# Side-Chain Replacements in a Minibinder Against a DUF2203 Family Protein

The target was a DUF2203 family protein from candidate phyla bacteria.

Target sequence: MERIRNKIFSVEEANHMIPYLTQAMGSLTTMAREIGALQREMKVLGAIESSGATSRNQDVRSLRENEARCARLLEEFRAALQEVASNGCVLRDLDLGLVDFYTMARDRVVCLCWRIGEPRVMHWHPTDEGFSGRRPLAELP

Starting minibinder sequence: MKTLEEIFEAVREILELLITALRKLRKSPKGEKDAALLKIYEKEAEGSLEEFEEEFEQYRLRRKRYR

Backbone model:
């Protein structure tokens, strides 16, 4: 019932999303960095425990704190991803900062393509291509 | 340098490591007095893992449709 539908954007509608997407992508990038740090920390804690060394992080309190930290971070990340998708935007690549918007060109759906840092939508590509196949907006049929 | 797929894999690994650590402590003499509480934490982490795996599968299916 709560399926995200493919919204069809005009170029103007896509451009209006850029301030929001810039903030959202920044937040997602920060959270992704924190997830990577947590992953590294959890791997170290696992290695220490396997060696038999006593660790404060392996007692009940430490695991409770780690569980709570994981839960908060992962819920925030998941909620942010869902919000972007609920607006009809397609996050393609967080590292490169790539977002697609479906648009209608004549009788077919194509992607408007935006990369974080670009001041407006300036490129498009067919739905079966990606960033490497993007073309100037002026060439949109 | 992380794709969304790499991030979801990191999330899965974090939750699996947490579940393993909670289970191991619960079954050890050190965790015996807190076994019921640790079981609750373990179930919560397992639930979080299931939710993320479902969300990630939906993400993968959407990406496959746009080759």

All structures and binding effects were computed rather than measured, and may be mistaken.

## The first helix and its flanking contacts

The first candidate, L15M + E44L + Y66F, had lower predicted affinity than the starting design, which served as the template. Binder Leu15 had rested against target Leu74, whereas methionine only grazed target Cys70. Leu44 removed a charge repulsion with target Glu67, but Phe66 left target Arg92 for Asn6, Ile8, Tyr102 and Val109. The lost contacts may have outweighed the relief.

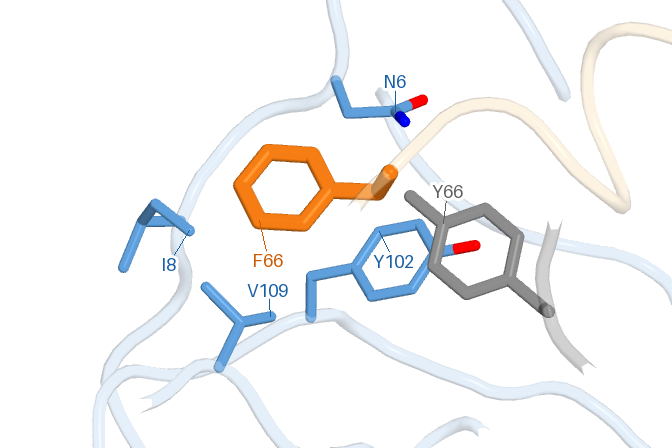
Y66F near target Asn6, Ile8, Tyr102 and Val109, with the old binder overlaid on the new pose (old side chain gray, new orange, target residues blue). Here and below, any dashes link polar atoms that lie close in one sampled model; the text counts only contacts that most of the models share.

The I14R + K24H candidate was predicted to bind far worse. Binder Ile14 had nestled among target Ile35, Leu38 and Gln39, and binder Lys24 had formed a salt bridge with target Glu49. No reliable complex emerged, plausibly because arginine brought a bulky, charged group into a largely nonpolar site.

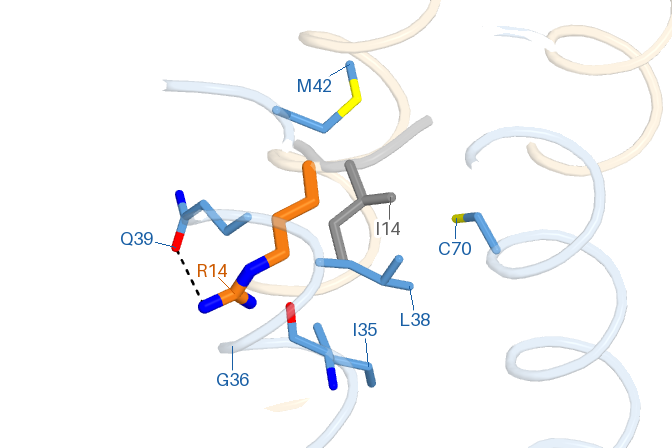
I14R among target Ile35, Leu38, Gln39 and Met42.

Applied to the template, E13I + L17A + E44F + Y59R strongly disfavored predicted binding. The placement of this candidate was also uncertain. Isoleucine could not reproduce binder Glu13's hydrogen bond to target Gln39 or its salt bridge with Lys43, and alanine offered less surface than binder Leu17 had laid against target Met42. Either loss may have contributed.

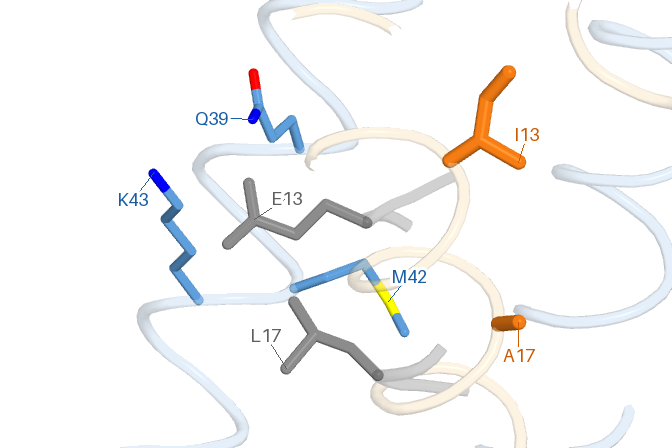
E13I + L17A overlaid on the earlier pose, beside target Gln39, Met42 and Lys43.

When introduced into the template, L15M + L18F had essentially no effect on modelled binding. Binder Met15 again gave up target Leu74. Binder Leu18 had touched target Met42, Glu67 and Cys70, of which phenylalanine kept only Glu67. New contacts from binder Leu4 to target Leu81, and binder Ile14 to target Cys70, may have compensated. The candidate was not carried forward.

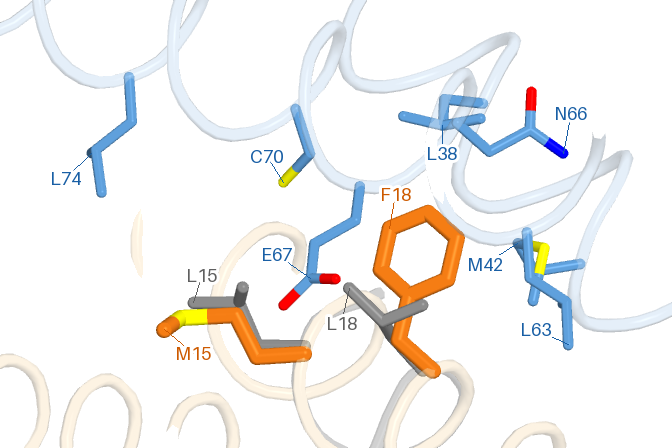
L18F + L15M near target Met42, Glu67, Cys70 and Leu74.

Set against the template, T3Y + E13N + L18H + E44D was a much weaker binder in the prediction. Binder Tyr3 gained contact with target Thr29 and Asp95, but Asn13 lost glutamate's hydrogen bond and salt bridge, and Asp44 still faced the like charge of target Glu67. Binder His18 moved from target Met42 and Cys70 toward Leu63 and Asn66, suggesting that a polar ring suited the site poorly.

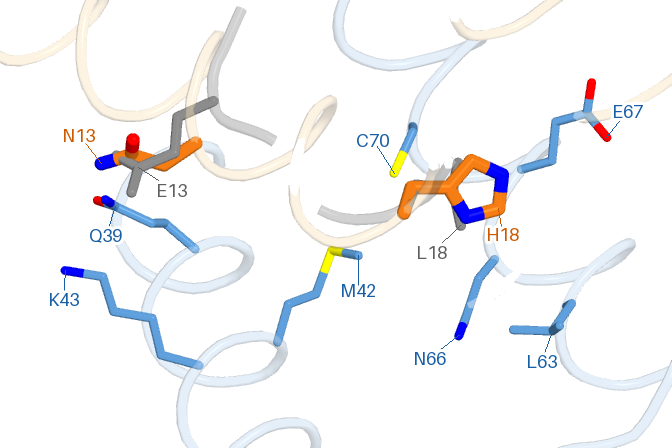
L18H + E13N with target Gln39, Met42, Lys43, Leu63, Asn66 and Glu67.

Predicted affinity fell sharply with F8P + A10G + V11E + R62Y, and no dependable pose was found. Binder Phe8 had contacted target Leu81, Ala10 target Gln39, and Val11 target Ile35 and Leu74. Proline and glycine tend to destabilize helices, and glutamate would have placed a charge between hydrophobic residues, so several causes were plausible.

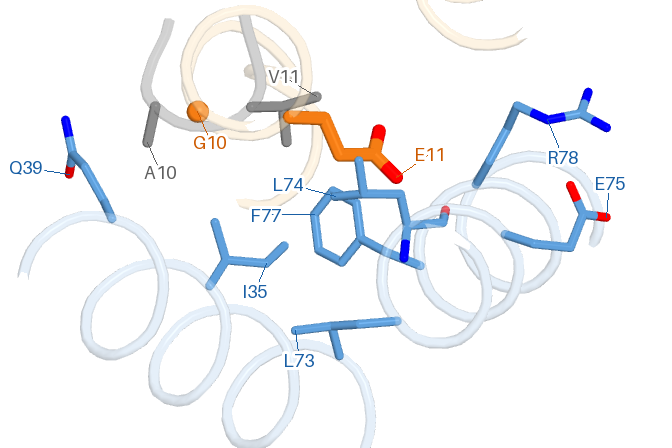
V11E + A10G overlaid on the earlier pose, near target Ile35, Gln39 and Leu74.

## Charged contacts and the hydrophobic face

The E13K + E55V candidate probably bound worse, according to the prediction. Binder Lys13 lost the pairing with target Lys43, whose charge it now shared, and only brushed Gln39. Binder Val55 lay against target Arg78, Leu81 and Gln82 but could not keep glutamate's salt bridge with Arg78. The added packing apparently did not make up for the lost charge pairs.

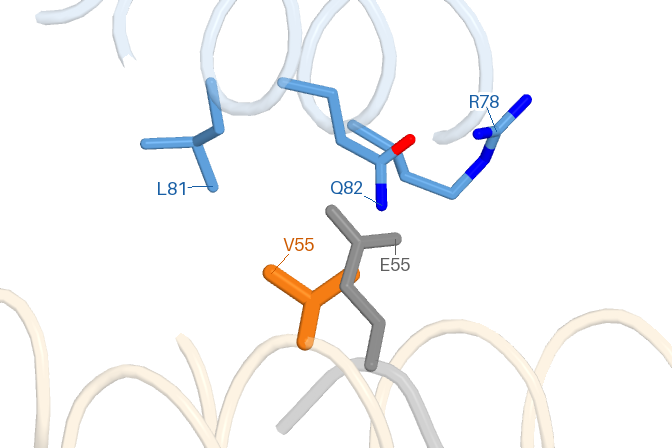
E55V beside target Arg78, Leu81 and Gln82.

Applied to the template, K24M + E55D was computed to be about neutral for binding and was not retained. Binder Asp55 preserved the salt bridge with target Arg78, while Met24 gave up the one with target Glu49. The latter pairing therefore appeared dispensable.

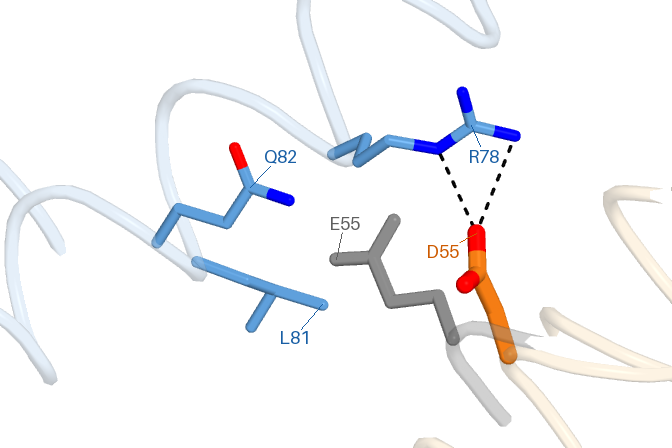
E55D with target Arg78, Leu81 and Gln82.

Introducing I7Y + E13D impaired predicted binding. Binder Asp13 kept the bonds to target Gln39 and Lys43. Binder Ile7 had sat against target Ala32 and Phe77, whereas tyrosine reached Ile35, Leu74 and Phe77. Binder Leu4 and Leu15 meanwhile lost their contacts with target Leu91 and Leu74, respectively, perhaps because the large ring displaced the helix.

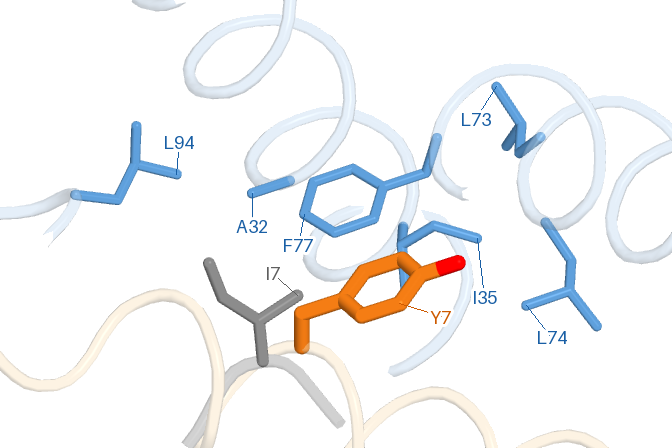
I7Y among target Ala32, Ile35, Leu74 and Phe77.

Compared with the template, E13P + L22F + K24R was expected to be a far weaker binder. Binder Arg24 maintained the salt bridge with target Glu49, and Phe22 added target Glu67 to leucine's contact with Leu63. Binder Pro13, however, lost glutamate's polar bonds, and binder Val11 and Ile14 both parted from target Ile35, consistent with proline distorting the helix.

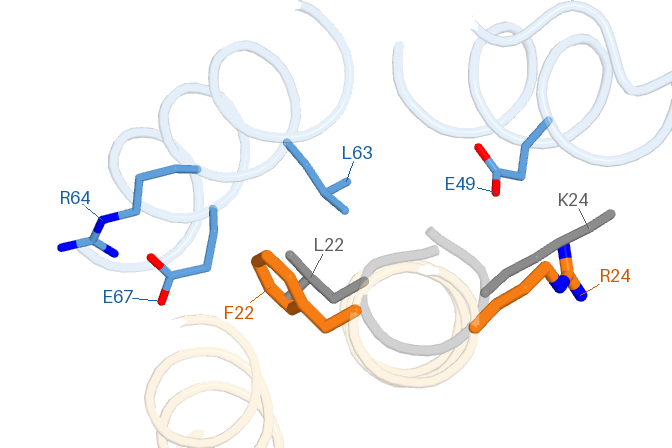
L22F + K24R near target Glu49, Leu63, Arg64 and Glu67.

The predicted affinity of the I7T + L22E candidate increased. Binder Thr7, smaller than isoleucine but also β-branched, kept target Ala32 and Phe77 and added Ile35, while binder Phe52 also reached Phe77. A compact residue may have allowed closer seating. Binder Glu22 retained target Leu63 but approached the like-charged Glu67, so its contacts offered no clear reason for the gain. This candidate became the template.

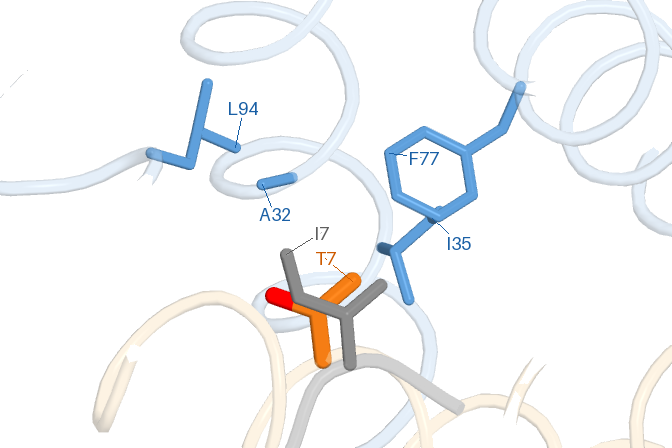
I7T with target Ala32, Ile35, Phe77 and Leu94.

## The chain ends and the second helix

The M1W + T7M + R67Y candidate was modelled to bind worse than the new template. Binder Met1 had scarcely reached target Asp95, whereas tryptophan spread along target Leu91 to Leu94 and hydrogen-bonded to the Arg92 backbone. Binder Tyr67 gained a hydrogen bond to target Asp93, and Met7 added target Leu74. Yet binder Leu4, Phe8 and Val11 lost target Leu94, Leu81 and Ile35, respectively. Added bulk, possibly again at position 7, seemed to unsettle existing packing.

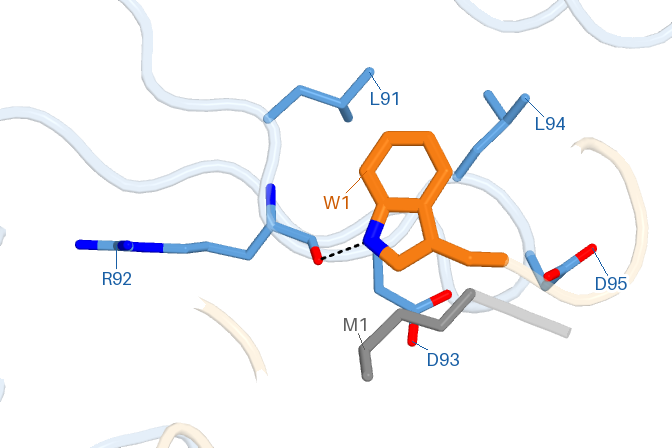
M1W along target Leu91, Arg92, Asp93, Leu94 and Asp95.

Applied to the template, L18M + L37E + L38T + R63N favored predicted binding. Binder Met18 kept leucine's contacts with target Met42 and Cys70, while position 38 remained marginal. Binder Glu37 turned a glancing contact with target Arg64 into a salt bridge, and binder Glu22 now paired with Arg64 too. Binder Asn63 hydrogen-bonded to target Arg92, where arginine had made no lasting contact in the template. These polar bonds plausibly explained the gain, although no replacement was tested alone. All four were carried forward.

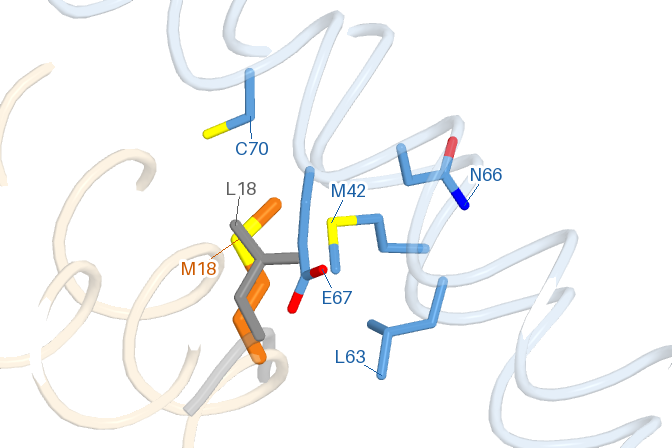
L18M near target Met42, Leu63, Asn66, Glu67 and Cys70.

When introduced into this template, L15G + R62K + Y66H weakened computed binding. Binder Gly15 lost target Leu74 and probably made the helix less stable. Binder Lys62 kept the backbone hydrogen bond to target Arg92 and added Val90. Binder His66 bonded to target Arg92 but gave up tyrosine's contacts with His125, Gly130 and the Phe131 backbone, and binder Asn63 lost its bond to Arg92.

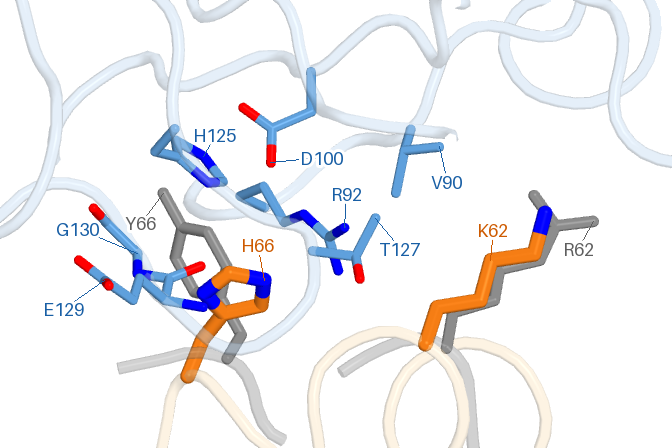
Y66H + R62K near target Val90, Arg92, His125 and Gly130.

Set against the template, M1S + L4M + A10N was a stronger predicted binder. Where binder Met1 had merely leaned on target Asp95, serine hydrogen-bonded to it and to the Leu94 backbone. The backbones of binder Lys2 and Thr3 also bonded to Asp95, a suitable partner for the free amide groups at the start of a helix. Binder Met4 kept target Leu81, Leu91 and Leu94 but not Phe77, and Asn10 stayed against target Gln39. The new bonds may have offset binder Glu13's lost salt bridge with target Lys43. This candidate became the template.

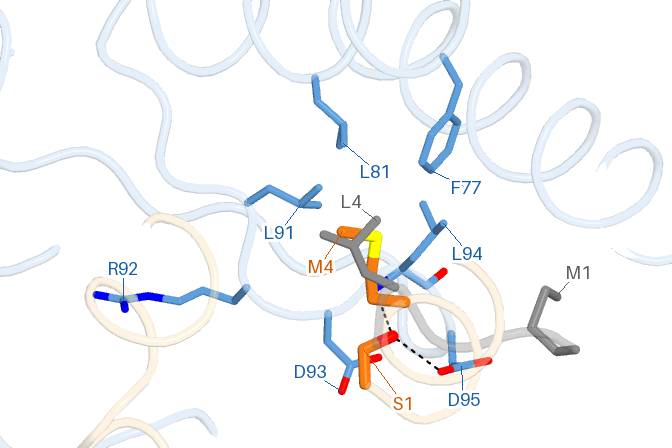
L4M + M1S with target Leu81, Leu91, Asp93, Leu94 and Asp95.

Predicted affinity dropped steeply with A21S + E55R + N63V. Binder Ser21 loosened alanine's contact with target Leu63. Binder Glu55 had touched target Arg78 and Leu81 and hydrogen-bonded to Gln82, but arginine held none of these, perhaps repelled by Arg78. Binder Val63 lost asparagine's contacts with target Leu91 and Arg92, and both salt bridges to target Arg64 disappeared.

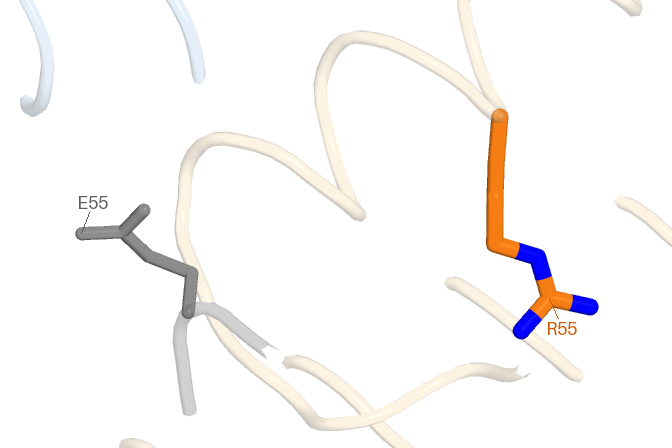
E55R with the old binder overlaid on the new pose and no target residue close enough to draw.

## The assembled interface

The best design carried M1S + L4M + I7T + A10N + L18M + L22E + L37E + L38T + R63N. It was predicted to bind far better than the starting design, with a confidently modelled interface.

Final sequence: SKTMEETFENVREILELMITAERKLRKSPKGEKDAAETKIYEKEAEGSLEEFEEEFEQYRLRNKRYR

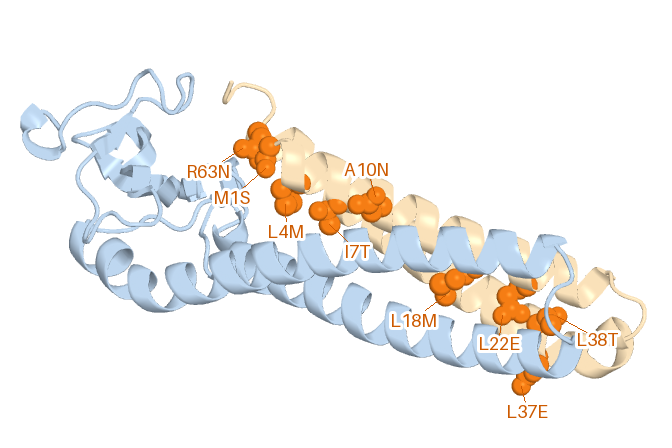
The final complex, with the target pale blue, the binder pale orange and side chains that differ from the start as orange spheres.

Because replacements were made in groups, the preferences of individual positions remained inferences. The predictions favored a largely hydrophobic first-helix face, with binder Met4, Phe8, Val11, Ile14, Leu15, Leu17 and Ala21 covering target Leu94, Leu81, Ile35, Leu38, Leu74, Met42 and Leu63. They favored compact threonine at binder position 7, beside target Phe77, and methionine at 18, where leucine and phenylalanine were also tolerated.

Around this face, the predictions favored polar partners: serine at binder position 1 for target Asp95, glutamate at 13 for Gln39, acids at 22 and 37 for Arg64, an acid at 55 near Arg78, and asparagine at 63 and tyrosine at 66 beside Arg92. They disfavored candidates with proline or glycine in the first helix, charges at binder positions 11 or 14, bulk at 7, or a positive charge facing target Lys43 or Arg78. New contacts did not ensure better predicted binding when established packing was lost.